The target is a bacterial DUF7336 domain-containing protein, possibly a single domain of it.

Target sequence: MEFIYLLWHTHSDPHLDGDEDVKLIGAYSTELKAKEAQERASLLPGFKEHPKGFEVSCVKIDKDDWPGGFITV

Starting antibody Fv, numbered sequentially along each chain: VH: QVQLQQPGTDLVKPGASVKLSCKASGYTITAAPMHWVKQRPGQGLEWIGNIQAAFNKINQNEKFKNKATLTVDKSSSTAYMHLSSLTSEDSAVYYCAIVHDNVHYWGQGTTLTVSS VL: DIVMTQSQKFMSTSVGDRVSVTCKASQNIGSDLAWYQQKPGQSPKALIYSATTRQSGVPDRFTGSGSGTDFTLTISDVQSEDLTEYFCEQDYTNNDTFGGGTKLEIK

Predicted structure:
């Protein structure tokens, strides 16, 4: 099974209730490469002021998540 | 080094509940779905489900949907499986497992005994 | 659900032999198959992933082959420690399934 690793950054705007600014920074073949990308991004404007917004996740290549859809709650 | 650490044994009474733990180290817990697998004595492996902590997304074997509840505490890097309404059929070894960078890792397993 | 079938529950072999354990999927799963070894009282140990790729530290005598629906784990030059149980697993869907297992025993 082939996985790719996604690097995300989220920061909240304290002036807007419920609003978050979510960015997909990139997709990487290993977690190490995702962490290296995080290091590069952490030096850039915006990201360097919000270092706790980074998160690494993974997804399977060519596989659907949410095969049953979703329900808004 | 990727490691999954589970307590070795747990003894509970019928009708009670138990929360089994799996502590992850050596990788970011959100970077691999955490799988749970049941094995009764002398039997094969049975997949219970997995949880993707980054999205709090659960995929679960229908057989276990009313038996097992999967959670992750990101701050402690620990996955949990809550088993309810325990019977003797729940006596088994329970494993946690992941695939990370195409390598498969398994915990040592927790032997759960449900006995009066 | 994808049913994984290991048609032989037991196989007899001798040290030094070549033995093949088979696994059949109820539908095409591409190469999304893993092989595990499990010794009594131990957790499963992955041998092969993606049908043919040996996990690091696994001896060369273990070889995975096949794709689609028919998969084989071949053990050449069987050692005494190899006389244990083997499982296949598909991870093609979000609902993984295991084969029933094949126990290798001394002839």
């Amino acid at each position: 099974m082939e996985f790719i690793y996604l690097l995300w950054h989220t920061h909240s705007d304290p002036h807007l209730d419920g609003d978050e600014d979510v960015k997909l920074i990139g997709a990487y073949s290993t977690e190490l490469k995702a962490k290296e990308a995080q290091e590069r991004a952490s030096l850039l404007p915006g990201f360097k002021e919000h270092p706790k917004g980074f998160e690494v996740s993974c997804v399977k290549i060519d596989k659907d998540d949410w095969p049953g859809g979703f329900i808004t709650v | 080094q990727v490691q999954l650490q589970q307590p070795g044994t747990d003894l509970v009474k019928p009708g009670a509940s138990v929360k089994l733990s799996c502590k992850a180290s050596g990788y970011t817990i959100t970077a691999a779905p955490m799988h749970w697998v049941k094995q009764r004595p002398g039997q094969g492996l049975e997949w219970i489900g997995n949880i993707q902590a980054a999205f709090n997304k659960i995929n679960q074997n229908e057989k276990f949907k009313n038996k097992a509840t999967l959670t992750v505490d990101k701050s402690s890097s620990t996955a949990y499986m809550h088993l309810s309404s325990l019977t003797s059929e729940d006596s088994a070894v329970y494993y946690c497992a992941i695939v990370h960078d195409n390598v498969h890792y398994w915990g040592q397993g927790t032997t759960l005994t449900v006995s009066s | 659900d994808i049913v994984m079938t290991q048609s032989q529950k037991f196989m007899s072999t001798s040290v030094g032999d070549r033995v093949s354990v088979t696994c059949k999927a109820s539908q095409n799963i591409g190469s999304d198959l893993a092989w595990y070894q499990q010794k009594p009282g131990q957790s499963p140990k992955a041998l092969i992933y993606s049908a043919t790729t040996r996990q690091s530290g696994v001896p060369d005598r273990f070889t995975g082959s096949g794709s689609g629906t028919d998969f084989t784990l071949t053990i050449s030059d069987v050692q005494s420690e190899d006389l244990t149980e083997y499982f296949c697993e598909q991870d093609y869907t979000n609902n993984d399934t295991f084969g029933g297992g094949t126990k290798l025993e001394i002839k």

All complexes described here are computer models, and every binding outcome is predicted from them rather than measured.

The first trial combines heavy-chain D101->G with light-chain N94->T, and predicted binding is weaker. In the starting design, D101 of CDR-H3 hydrogen-bonds to target Y5 and the backbone of E31 and rests against T30, while N94 only grazes the target. The variant has no reliable pose. Removing the aspartate side chain is the likelier cause, though neither change is tested alone.

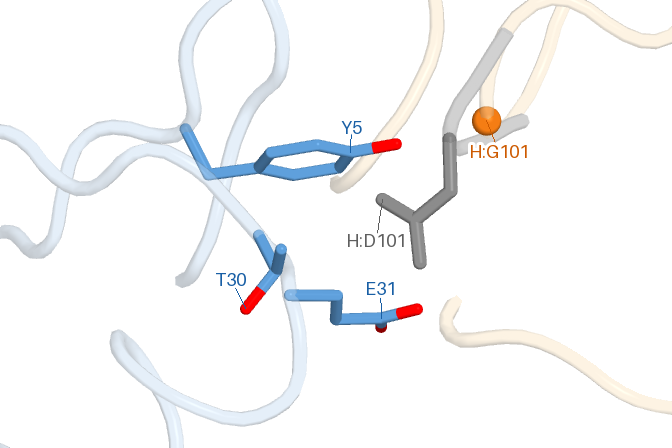
Heavy-chain D101->G near target Y5, T30 and E31, with the old side chain gray, the new one orange and target residues blue. The close-ups each come from a single predicted structure, whose polar contacts are dashed; only those that persist from model to model count as bonds in the text.

Heavy-chain N102->I with light-chain S50->D is predicted to impair binding. N102 lies at the edge of target M1 and E2, and S50 hydrogen-bonds to the M1 backbone. The model cannot place the variant with confidence, but an added negative charge near the acidic E2 is a plausible liability.

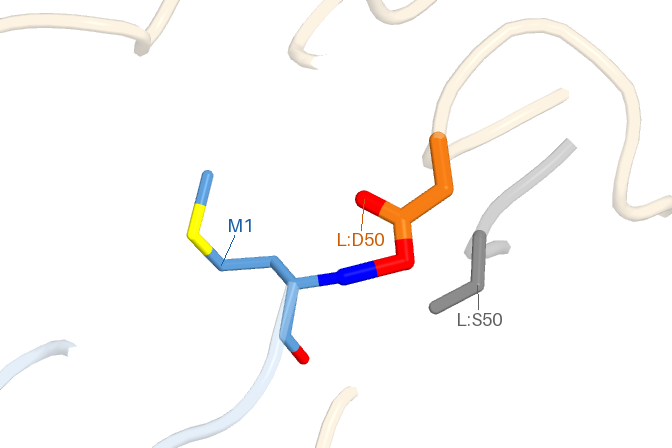
Light-chain S50->D beside target M1.

The next trial pairs heavy-chain T28->I and H100->N, and predicted binding weakens. T28 in CDR-H1 hydrogen-bonds to E31 and K35 on a target helix, and H100 in CDR-H3 also bonds to E31. Isoleucine has no hydroxyl and asparagine is shorter than histidine, so both holds on E31 may suffer. No dependable pose emerges.

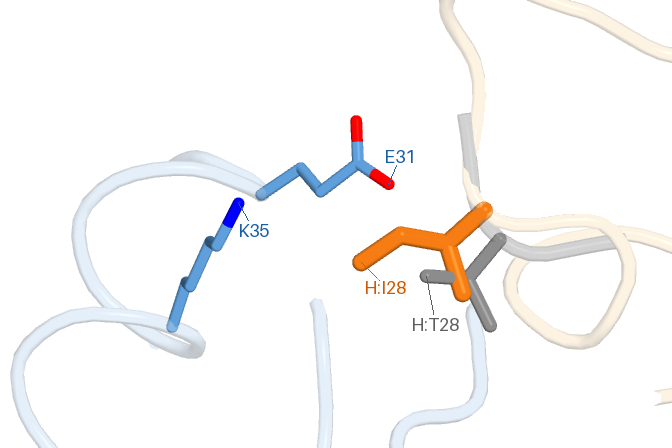
Heavy-chain T28->I beside target E31 and K35.

With heavy-chain A31->Y and F55->G, predicted binding is weaker. A31 fits against target Y5 and E31, and F55 in CDR-H2 lies on S57. The new complex is uncertain, but tyrosine may crowd a space suited to alanine, while glycine gives up the ring's contact surface.

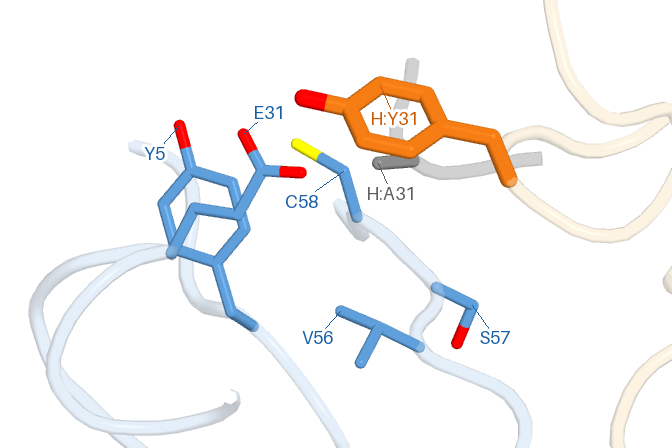
Heavy-chain A31->Y among target Y5, E31, V56, S57 and C58.

Heavy-chain F55->L together with K57->V is predicted to impair binding. K57 forms a salt bridge with target D65 and leans against W66, whereas valine is short and uncharged. That loss could matter more than trimming F55 beside target S57, although the variant yields no trustworthy structure to check.

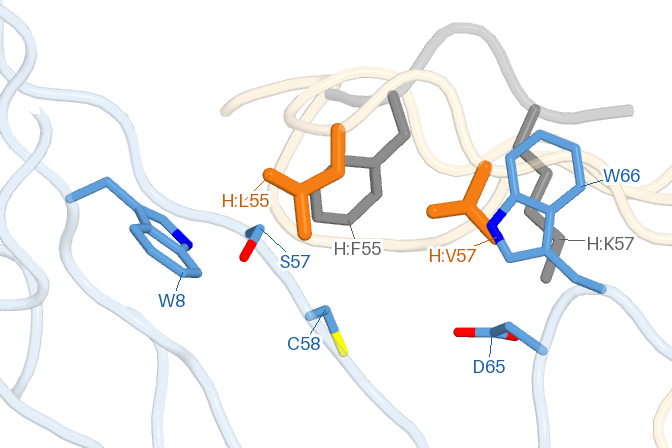
Heavy-chain K57->V and F55->L near target W8, S57, C58, D65 and W66.

Heavy-chain A32->P and N102->T, combined with light-chain S50->T, leave predicted binding about the same. P32 skims target C58 as alanine did, and neither threonine makes a lasting contact. Heavy-chain A31 trades target Y5 and E31 for V56, S57 and a backbone hydrogen bond with C58, while heavy-chain T30 loses its bond to V56. The S50 bond to target M1 therefore seems dispensable. The starting design remains the current lead.

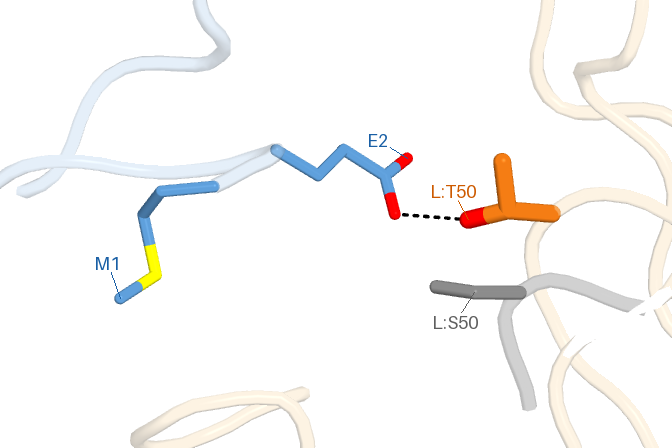
Light-chain S50->T near target M1 and E2.

Light-chain Y92->W alone makes little difference to predicted binding. In CDR-L3, tyrosine lies against target K63 and bonds to it through the backbone, whereas tryptophan only brushes F3 and K60. Light-chain D32 gains a salt bridge with K60 but also approaches the like-charged E2, so gains and losses may cancel. The change is not kept.

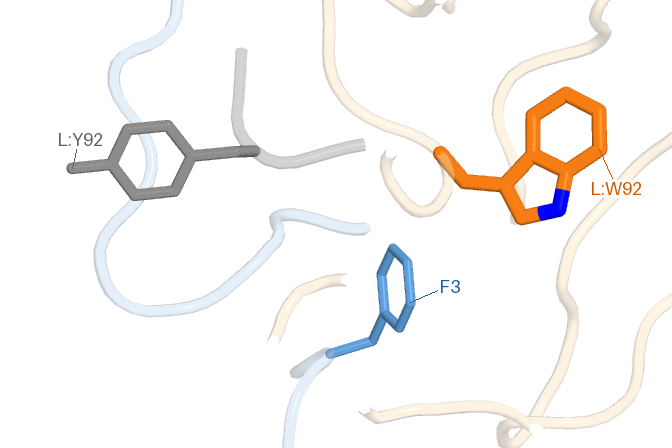
Light-chain Y92->W near target F3, with the old binder laid onto the new pose.

When heavy-chain D101->Y accompanies light-chain Y92->W, predicted binding is weaker and no convincing pose is found. The tryptophan is tolerated alone, which points to D101. Both glycine and tyrosine there now appear in weaker variants, suggesting that the site by target Y5, T30 and E31 prefers a compact hydrogen-bond acceptor.

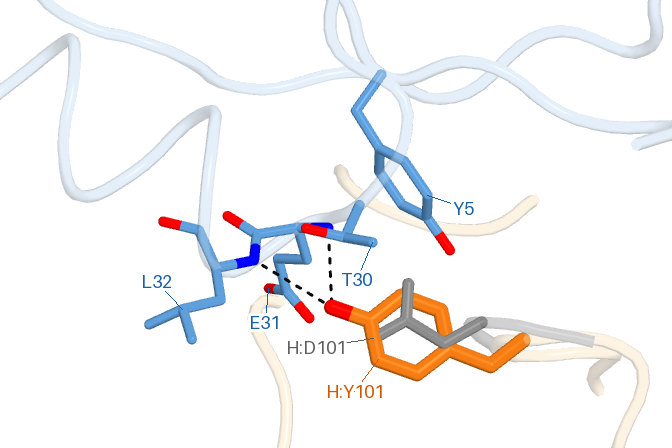
Heavy-chain D101->Y among target Y5, T30, E31 and L32.

Heavy-chain F55->M with light-chain Y92->E leaves predicted binding essentially unchanged. Methionine loses the contact with target S57, and glutamate retains only the backbone bond to K63. Neither aromatic ring appears essential, but the current lead stays as it is.

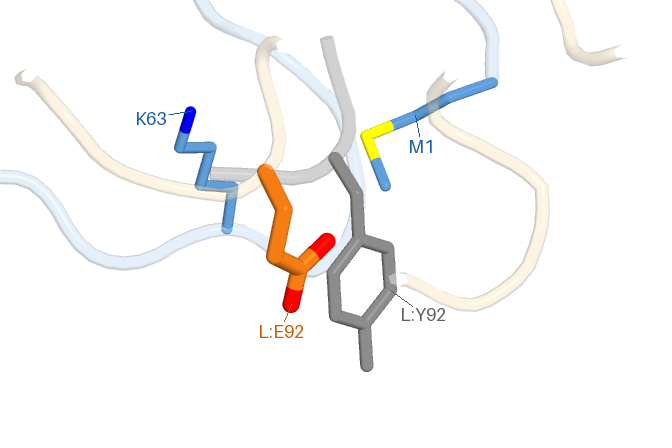
Light-chain Y92->E near target M1 and K63.

The single change heavy-chain T28->P is predicted to impair binding. Threonine offers both a hydroxyl and a backbone NH to the helix bearing target E31 and K35. Proline has neither and also constrains the loop, which probably explains why the model finds no settled pose.

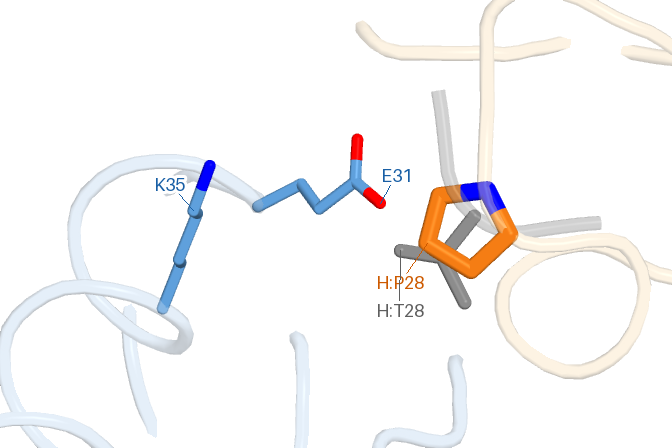
Heavy-chain T28->P beside target E31 and K35.

For heavy-chain H100->R with light-chain D91->I, predicted binding is weaker. H100 fits against target E31, and D91 touches M1 and bonds through its backbone to K60. Arginine complements E31 in charge but may be too long, while isoleucine removes an acid near the target's lysines. Without a reliable pose, either could be responsible.

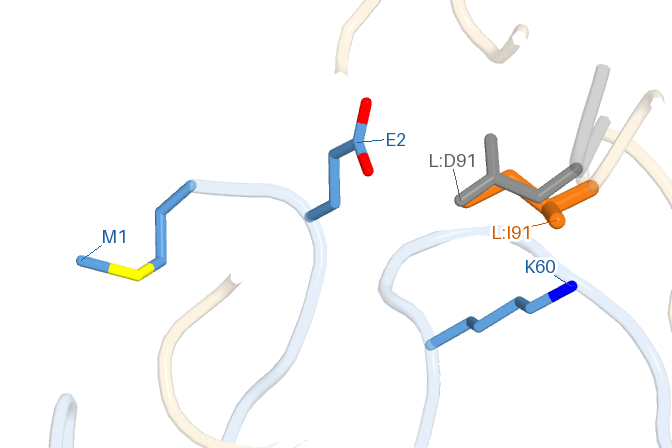
Light-chain D91->I near target M1, E2 and K60.

Heavy-chain T28->L and A31->K together are predicted to impair binding, and the docking is uncertain. Leucine, like isoleucine and proline, lacks the hydroxyl that T28 presents to the target helix. Lysine might pair with target E31 but, like tyrosine, may be too large for the place A31 occupies.

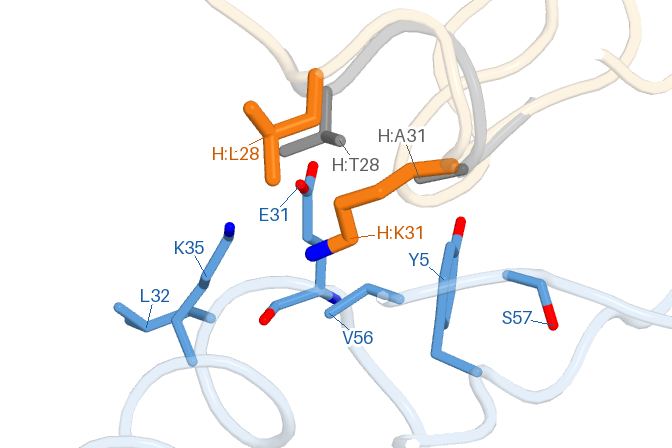
Heavy-chain A31->K and T28->L near target Y5, E31, K35 and V56, with the variant laid onto the earlier design's pose.

Heavy-chain H104->N with light-chain Y92->W is predicted to improve binding. W92 gives up target K63 and settles against F3, a nonpolar partner suited to its ring. Heavy-chain A31 gains contact with target V56 and heavy-chain Q52 with S57, while the hydrogen bonds from heavy-chain T28 to K35 and heavy-chain T30 to the V56 backbone disappear. Position 104 has no steady target contact before or after. Since W92 alone is neutral, N104 may help indirectly, perhaps by adjusting CDR-H3. Both changes enter the current lead.

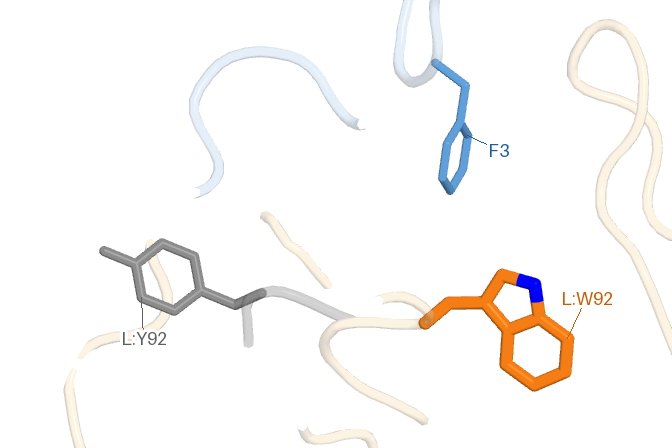
Light-chain Y92->W beside target F3, with the old binder laid onto the new pose.

With heavy-chain V99->I alone, predicted binding is stronger. Both residues lie against target F3, and no new contact explains the gain, though the extra carbon may fit more snugly against the ring. This variant becomes the current lead.

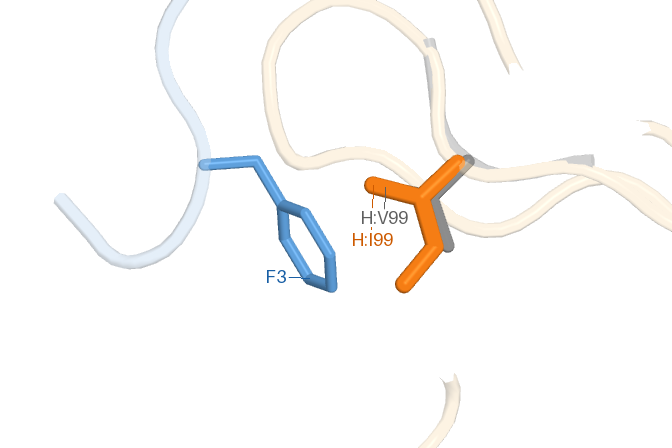
Heavy-chain V99->I beside target F3.

Heavy-chain T30->R with A54->T is predicted to impair binding. In the current lead, T30 hydrogen-bonds to target E55. Arginine turns this into a salt bridge, and T54 adds a bond to the V56 backbone while still touching E55 and S57. However, heavy-chain A31 loses target Y5 and heavy-chain Q52 loses S57. The larger side chains may disturb the neighboring fit by more than their polar bonds repay, and neither is kept.

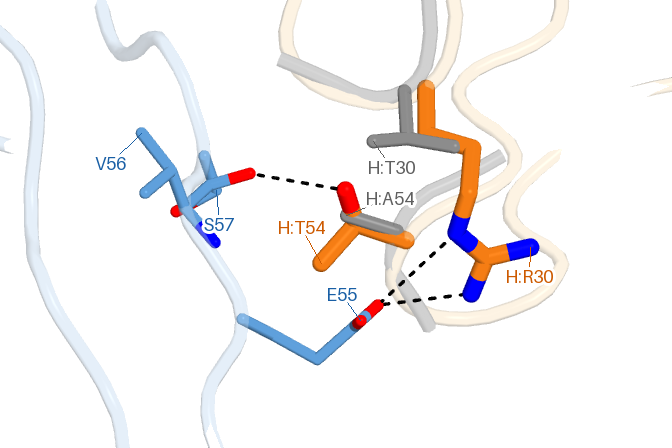
Heavy-chain A54->T and T30->R beside target E55, V56 and S57.

Heavy-chain A31->S and I99->V, together with light-chain T53->N, are predicted to improve binding. S31 gives up contact with target Y5 and V56 but keeps a backbone bond with C58 and adds a hydrogen bond to E31. V99 still touches target F3, which heavy-chain N102 now meets too, and N53 has no steady target contact. Bonds from heavy-chain T30 to target E55 and light-chain S50 to target E2 are lost. A small hydroxyl beside E31 is an appealing explanation, but the trial does not separate the changes. All are kept.

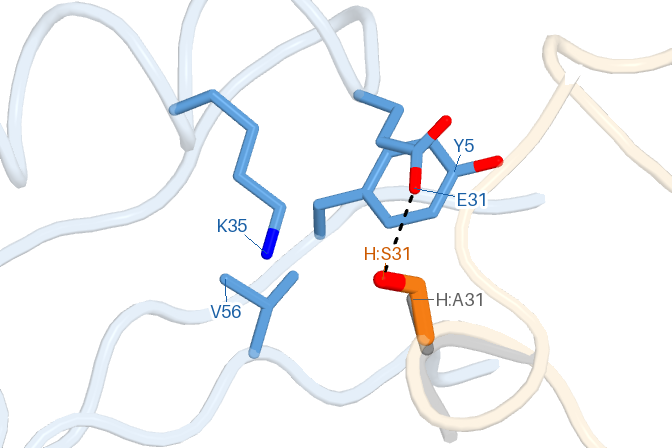
Heavy-chain A31->S among target Y5, E31, K35 and V56.

This last variant is the best overall, carrying heavy-chain A31->S and H104->N and light-chain T53->N and Y92->W. Its predicted binding is far stronger than that of the starting design, and its modeled interface is moderately confident.

Final design: VH: QVQLQQPGTDLVKPGASVKLSCKASGYTITSAPMHWVKQRPGQGLEWIGNIQAAFNKINQNEKFKNKATLTVDKSSSTAYMHLSSLTSEDSAVYYCAIVHDNVNYWGQGTTLTVSS VL: DIVMTQSQKFMSTSVGDRVSVTCKASQNIGSDLAWYQQKPGQSPKALIYSATNRQSGVPDRFTGSGSGTDFTLTISDVQSEDLTEYFCEQDWTNNDTFGGGTKLEIK

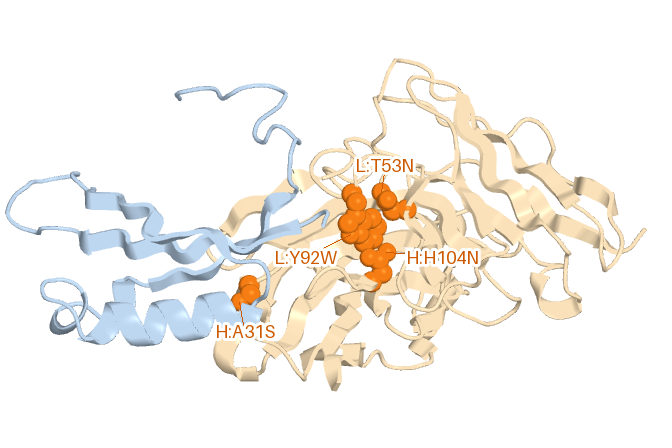
The final complex, with the target pale blue, the binder pale orange and side chains that differ from the start as orange spheres.

The predictions favor a binder that surrounds target E31 with hydrogen-bonding partners: threonine at heavy-chain 28, serine at 31, histidine at 100 and aspartate at 101, which also engages target Y5. Target F3 suits a branched nonpolar residue at heavy-chain 99, either valine or isoleucine, with heavy-chain N102 bonding to the nearby backbone. The target strand from E55 to C58 takes backbone bonds and close contact from CDR-H1 and CDR-H2. Complementary charges complete the interface, with heavy-chain K57 facing target D65, and light-chain D32 and D91 facing target K60 and K63. Light-chain 92 tolerates varied side chains.

The models argue against losing the hydroxyl at heavy-chain 28 or replacing D101. More tentatively, because those changes come in pairs, they disfavor bulk at heavy-chain 30, 31 and 54, replacing heavy-chain H100 or K57, and an acid at light-chain 50. Added polar bonds appear worthwhile only when the surrounding fit survives.